# A minibinder against a bacterial DUF302 protein

The target was a bacterial protein containing a DUF302 domain. Its binding site lay across a set of strands and their neighboring loops, where arginines and histidines were interspersed with nonpolar side chains.

The target sequence, possibly one domain of the full protein: MLATDFPEYSREISDLLNGIVKAGHATLINLQIDQRSAVRGLINSHLLFQDDSELHLREFVDLTQVEPRVMYVYHFQDASGKLVFRYDNAVHRPPLPQLSHKHIADEVIAALAPTLMDVLDEILARHVAGD

The starting binder, 72 residues long: MTKEERLLELFKEYIRLMREGIINRNKGWKFYEEVIFAFFEVFPDDKAVEILKNMDDAEEAERLFNKYYSEL

The predicted pose of the binder on its target:
Amino acid sequence: MLATDFPEYSREISDLLNGIVKAGHATLINLQIDQRSAVRGLINSHLLFQDDSELHLREFVDLTQVEPRVMYVYHFQDASGKLVFRYDNAVHRPPLPQLSHKHIADEVIAALAPTLMDVLDEILARHVAGD
Amino acid sequence: MTKEERLLELFKEYIRLMREGIINRNKGWKFYEEVIFAFFEVFPDDKAVEILKNMDDAEEAERLFNKYYSEL
């Protein structure tokens, strides 16, 4: 369902994160929601997974925009604090063909903007493969 | 200390640590989190977002910050 206001959007995000926690995959260390208007807000969260890897996520959302996630970062690091992957739409120099991109190790590549569910699926797939 | 003065101190320290290679958006996450919230306490949302989207480039981040801070 496409959210029509920020409280609905943030509830959808919160429900997804809480679902991961309820399934036993992670602990929700922090969830901060700063509603700035009926259609704009900031979401900041931190998940700790069973292997001590961490997801840090951040979104500034404006639901009046064609792409509501005006700014996002999904940063996944291993137990030692080393970057595993990051998706974000920060400005890159030199410019990329598109603003959305993924960091893997020391490389930056253009990538489609993932949903939070896509990111969580990528993380959980890594844990299963590590068997 | 005013919220504006606090933001200025946080931003200057973040940039200094980033230039020294001590911190970035991937390392020192708790401090960067404080910086983000301080931005949104001070700047209009669109200005805060514009600066924050450029925070991996110290020169551009400083240019935008100084520009918008002077307009407060």

All the structures and effects on binding that follow came from computation, and none was measured in an experiment.

At the start, the binder's second helix lay across target residues L42, N44, H56, R58 and H75. Its third helix ran from target R36 and R40, past F60 and M71, to V91, while the loop before the second helix met target R86 and D88. Each mutant was made from the running best and compared with it.

## The third helix and its surroundings

The first mutant, V49F+L52M, was a far poorer predicted binder than the starting design. In the binder's third helix, V49 had rested on target F60 and L52 on target M71. The mutant could not be placed reliably on the target. Crowding by the larger phenylalanine was a plausible cause, but the two mutations were not tested separately.

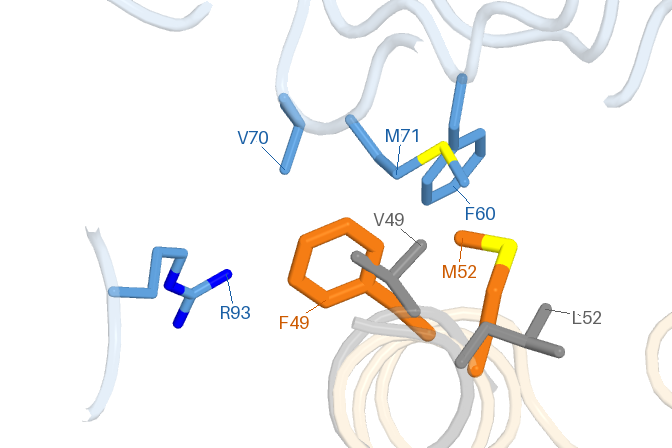
V49F+L52M near target F60 and M71, with old side chains in gray, new ones in orange and target residues in blue. Here and below, any dashes link polar atoms that lie close in one sampled model; the description keeps to bonds found in a majority of the models.

K53I, farther along that helix, came out behind in the prediction. The lysine had hydrogen-bonded to the backbone of target V70 and lain against M71 and N89. Isoleucine touched target M71 and V91 and kept the backbone-to-backbone hydrogen bond with V91. Its side chain, however, had no donor for V70, which may explain the setback.

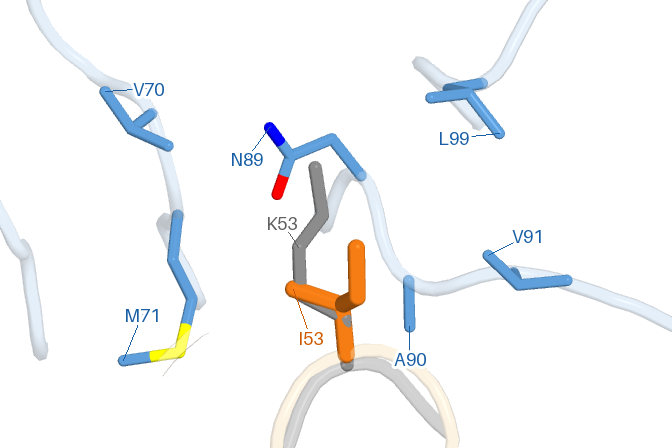
K53I beside target V70, M71, N89 and V91.

M18Q+V49L was also expected to hurt. Binder position 18, in the first helix, made no lasting target contact with either side chain. Leucine at 49 kept target F60 and reached M71, while binder L52 lost its own contact with M71. One leucine may have displaced the other, although an effect of M18Q on the binder's fold could not be excluded.

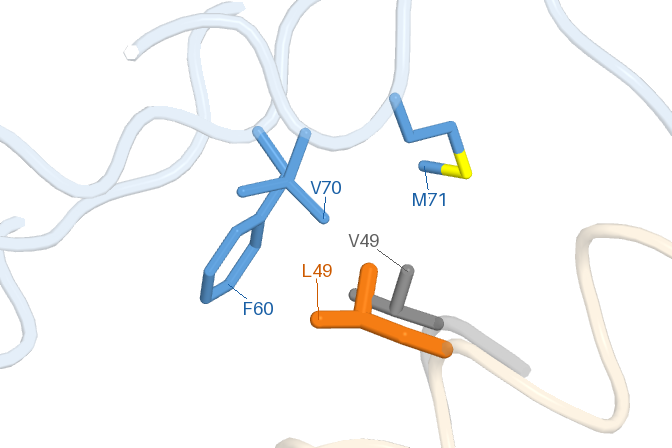
V49L with target F60, V70 and M71.

I36Y+D45Y fell far behind in the prediction. Binder I36, in the second helix, had leaned on target R58. Binder D45, in the third, had touched target F60 and formed salt bridges with R36 and R40. No dependable model of the mutant complex emerged, so the lost negative charge was only a suspect. The starting design remained the running best.

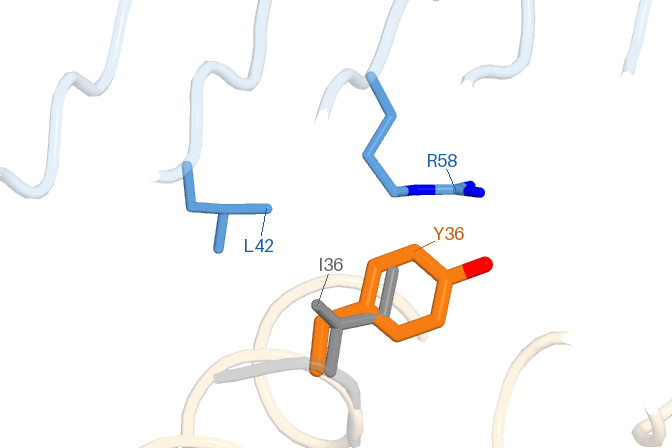
I36Y laid onto the earlier design's pose, near target L42 and R58.

## Opposite target R58 and R86

W29I+Y32E, both in the second helix, gave a better predicted binder and became the running best. The tryptophan had covered target H56, R58 and H75, and isoleucine retained the histidines. The tyrosine had only grazed target R58, whereas glutamate formed salt bridges with both R58 and R86. Nearby, binder R25, N26 and K30 settled against target R86, L83 and H56, respectively. Placing an acid between arginines made chemical sense, but the credit belonged to the pair of mutations.

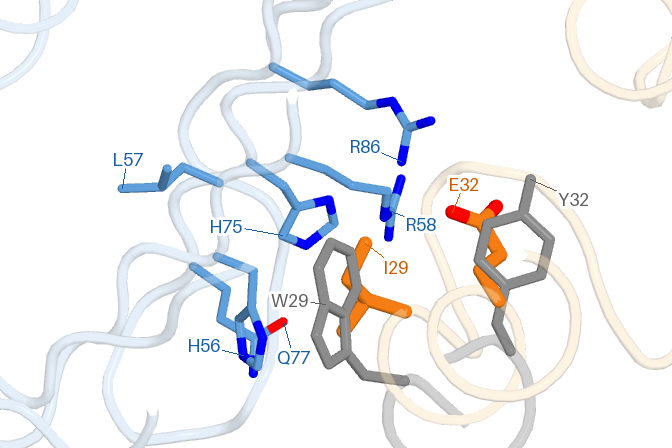
W29I+Y32E among target H56, R58, H75 and R86.

E32R, made on that new background, was expected to hurt badly. It replaced the acid bridging target R58 and R86 with another positive charge, and the binder no longer had a convincing position on the target. Repulsion among the arginines was the likely reason, perhaps compounded by the longer side chain.

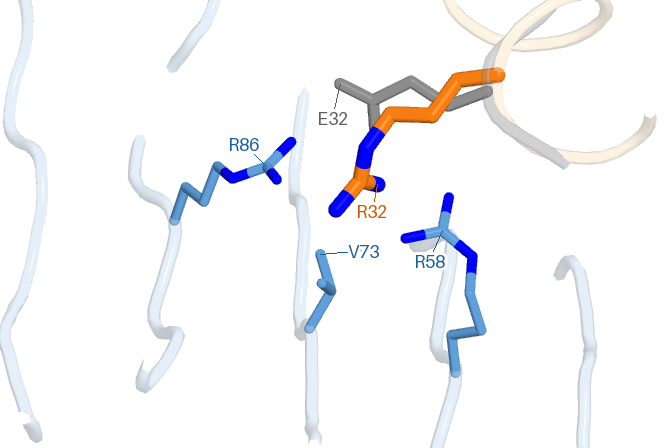
E32R superimposed on the earlier design's pose, with target R58, V73 and R86.

## Around target M71 and Q32

L52S came out ahead in the prediction and was carried forward. This third-helix position touched target M71 whether it held leucine or the smaller, polar serine. A large hydrophobic side chain was apparently unnecessary here, but the contacts did not explain the improvement.

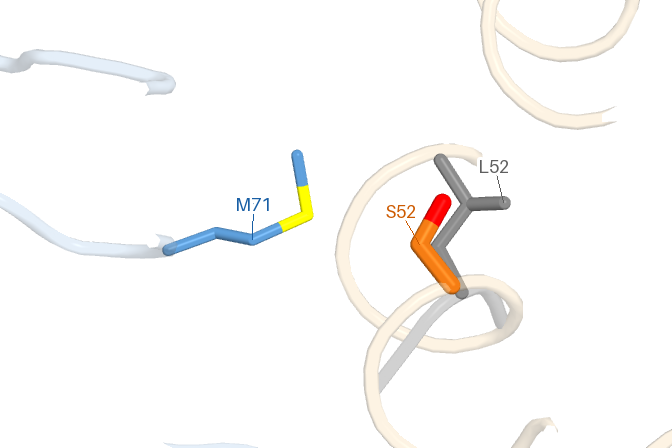
L52S next to target M71.

F37K was expected to help as well, and it joined the running best. On the second helix, the phenylalanine had lain against target L42 and N44. Lysine gave up L42, stayed against N44 and added a hydrogen bond to target Q32, while binder E32 drew in against target R58. A flexible chain with a polar tip may have suited these amide side chains better than an aromatic ring did.

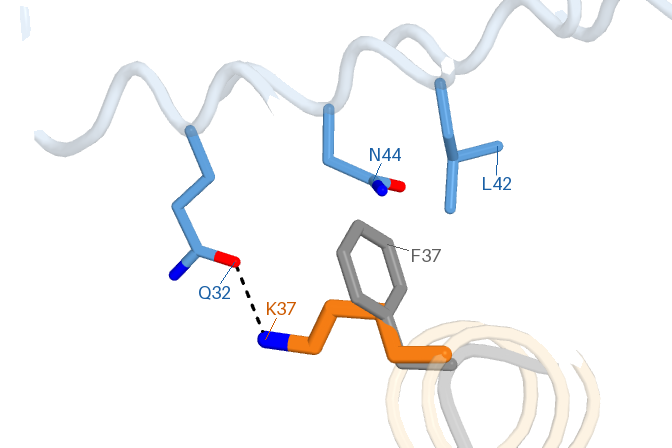
F37K facing target Q32, L42 and N44.

## The arginines across the site

R25N+D45Y was a much poorer predicted binder. In the binder's loop, R25 had contacted target R86 and formed a salt bridge with D88, but asparagine held no persistent contact. Tyrosine at 45 lay against target R36 and R40 and hydrogen-bonded to the backbone of V61, yet it could not replace the aspartate's salt bridges. Binder F40 and S52 also left target M71. New contacts, including a salt bridge from binder D46 to target R40, evidently did not compensate.

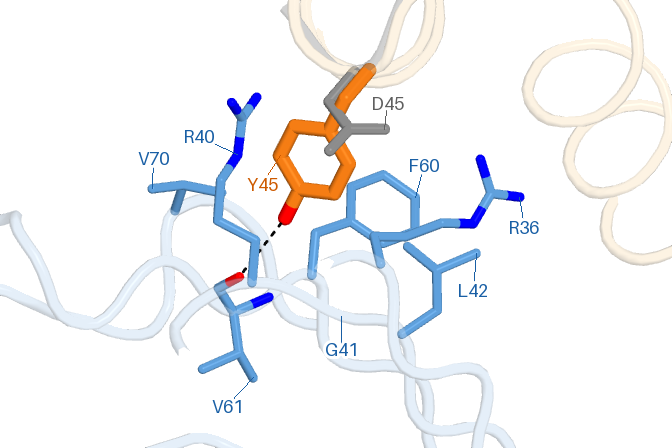
D45Y amid target R36, R40, F60 and V61.

E33N left predicted binding about the same and was not kept. The second-helix glutamate had touched target N44, whereas asparagine hydrogen-bonded to target R58. Elsewhere, binder N26 gained a hydrogen bond to the backbone of target A105, and binder E32 sat less snugly against R58. The gains and losses seemed to cancel.

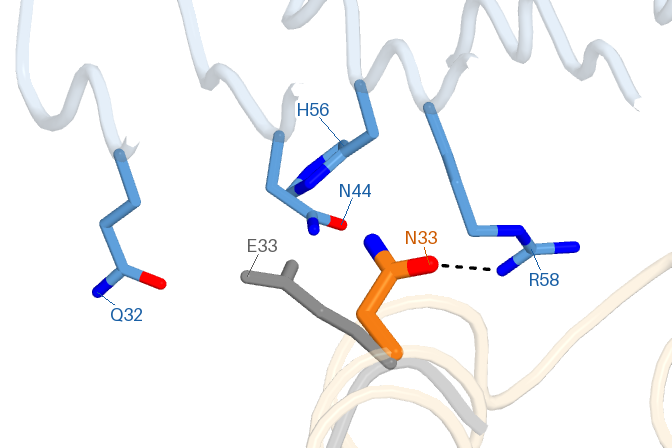
E33N with target N44, H56 and R58.

D45L came out far behind in the prediction, and here position 45 had changed alone. Leucine still touched target R36 and F60, but the salt bridges to R36 and R40 were gone. Binder E32, E33 and F40 each lost some contact too. Nonpolar contact appeared to be no substitute for the charge, a reading that also fitted both mutants containing D45Y.

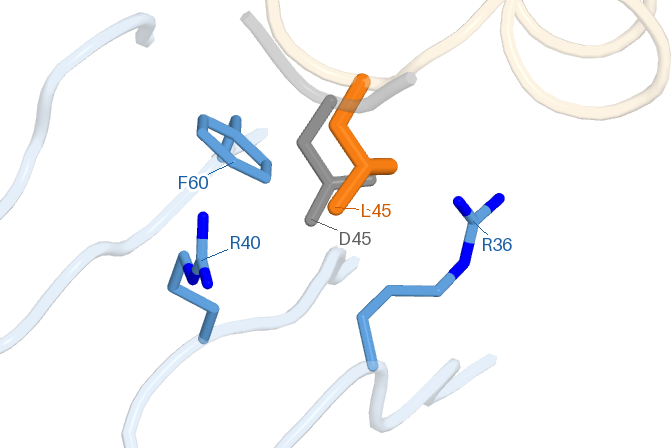
D45L beside target R36, R40 and F60.

R25I+I36Y was a poorer predicted binder. Isoleucine at 25 touched target L83, R86 and H103 but lacked the earlier salt bridge to D88 and backbone hydrogen bond to R86. Tyrosine at 36 kept target R58 and extended to L42 and M71. Meanwhile, binder E33 shifted from target N44 to H56, and binder N26 left target L83. The added nonpolar contacts brought no net benefit, and either mutation could have been responsible.

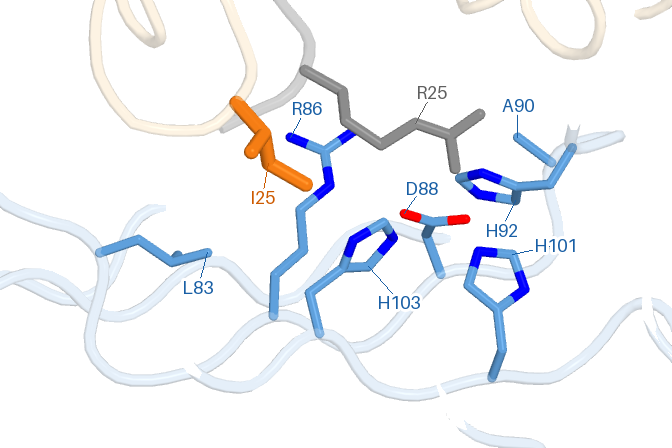
R25I near target L83, R86, D88 and H103.

E32Q+E33N came out about level in the prediction, so the running best stood. Both new amides hydrogen-bonded to target R58, replacing the salt bridges of binder E32 and the contact of binder E33 with target N44. Target R86 found another partner in binder D56, and binder E60 reached target R93, which may have offset the loss. Position 32 thus seemed able to do without a negative charge, although reversing it had been costly.

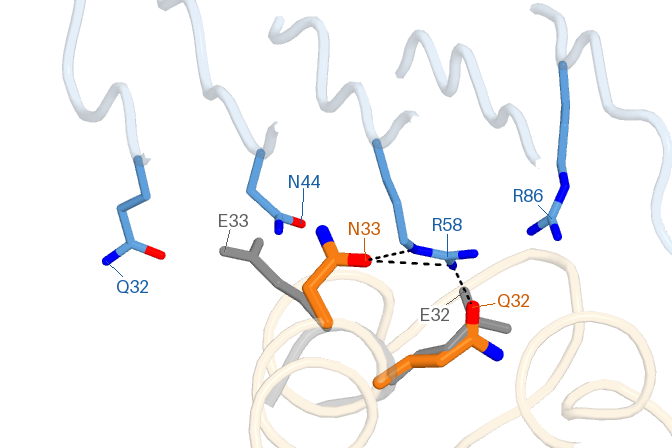
Binder mutations E32Q+E33N with target Q32, N44, R58 and R86.

## From target F60 to the loop around V91

F40Y was expected to hurt. The second-helix phenylalanine had nestled among target R36, L42, F60 and M71, with a backbone hydrogen bond to R36. Tyrosine preserved all of this except the contact with M71, which binder S52 also lost. The added hydroxyl may have fitted poorly into this largely nonpolar patch.

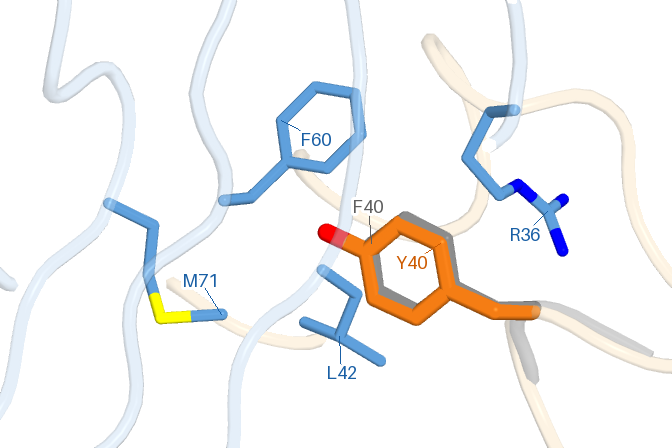
F40Y among target R36, L42, F60 and M71.

K53I, repeated on the current running best, again gave a poorer predicted binder. Isoleucine maintained the backbone pairing with target V91 and the contact with M71, but lost N89, A90 and the hydrogen bond to the backbone of V70. The same result on two backgrounds strengthened the case that lysine's reach and polar tip mattered.

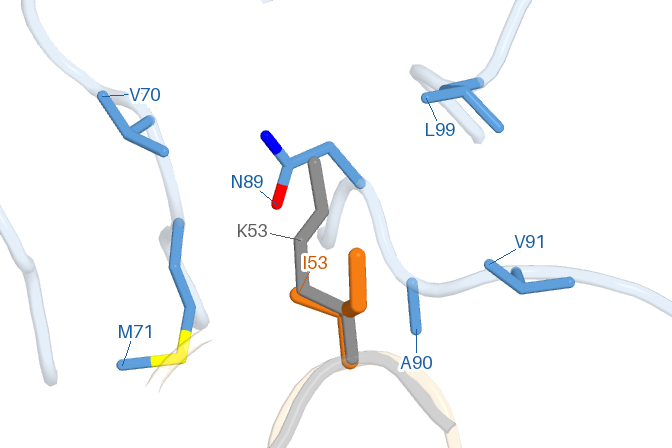
K53I alongside target V70, M71, N89, A90 and V91.

R25Q+E32Q made little difference to predicted binding and was not adopted. Glutamine at 25 lost the salt bridge to target D88, but kept the backbone hydrogen bond to R86 and touched H103. Glutamine at 32 traded its salt bridges for a hydrogen bond to target R58, and binder D56 again paired with target R86. The salt bridge to D88 therefore looked dispensable, at least in this combination.

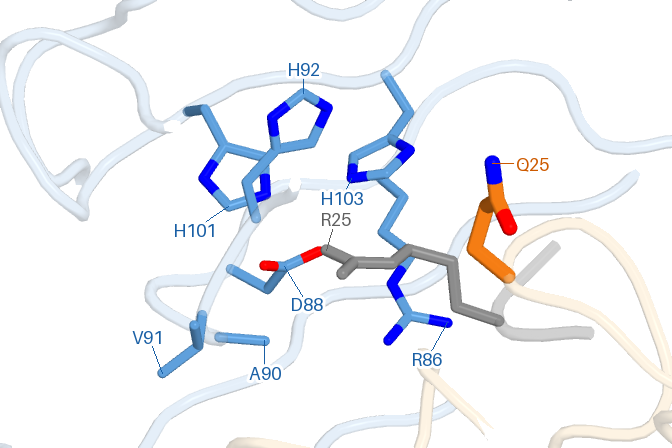
R25Q near target R86, D88 and H103.

## The interface as a whole

The best design overall carried W29I+Y32E+F37K+L52S and was a far better predicted binder than the starting design.

Its sequence: MTKEERLLELFKEYIRLMREGIINRNKGIKFEEEVIKAFFEVFPDDKAVEISKNMDDAEEAERLFNKYYSEL

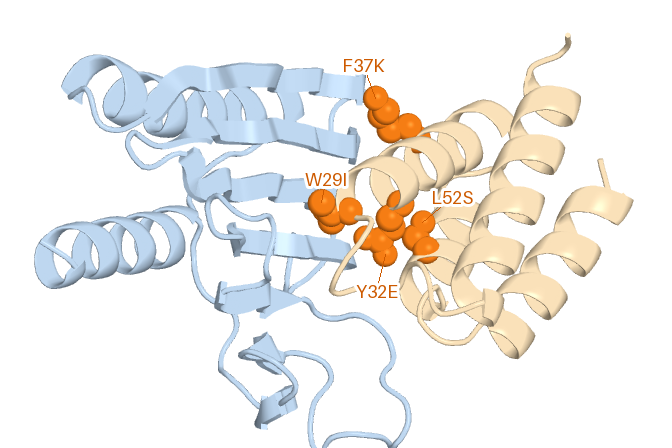
The final complex, with the target in pale blue, the binder in pale orange and side chains that differ from the start as orange spheres.

What, then, did this target want from a binder? The predictions most clearly favored aspartate at binder position 45, facing target R36 and R40. They also favored phenylalanine at 40, against target L42, F60 and M71, and lysine at 53, reaching the backbone of target V70. Changing any one of these alone was expected to hurt.

Around those positions, the predictions preferred lysine to phenylalanine at binder position 37, serine to leucine at 52, and isoleucine at 29 together with glutamate at 32. Neutral amides were tolerated at 32 and 33, as was glutamine at 25 in the pairing tested.

The changes to avoid were a positive charge at binder position 32, loss of the acid at 45, an added hydroxyl at 40 and isoleucine at 53. Larger side chains at 36 and 49, and asparagine or isoleucine at 25, also came out behind, though only alongside other mutations. Overall, the predictions favored acidic or hydrogen-bonding partners for the target's arginines, and nonpolar contact without extra bulk around its F60 and M71.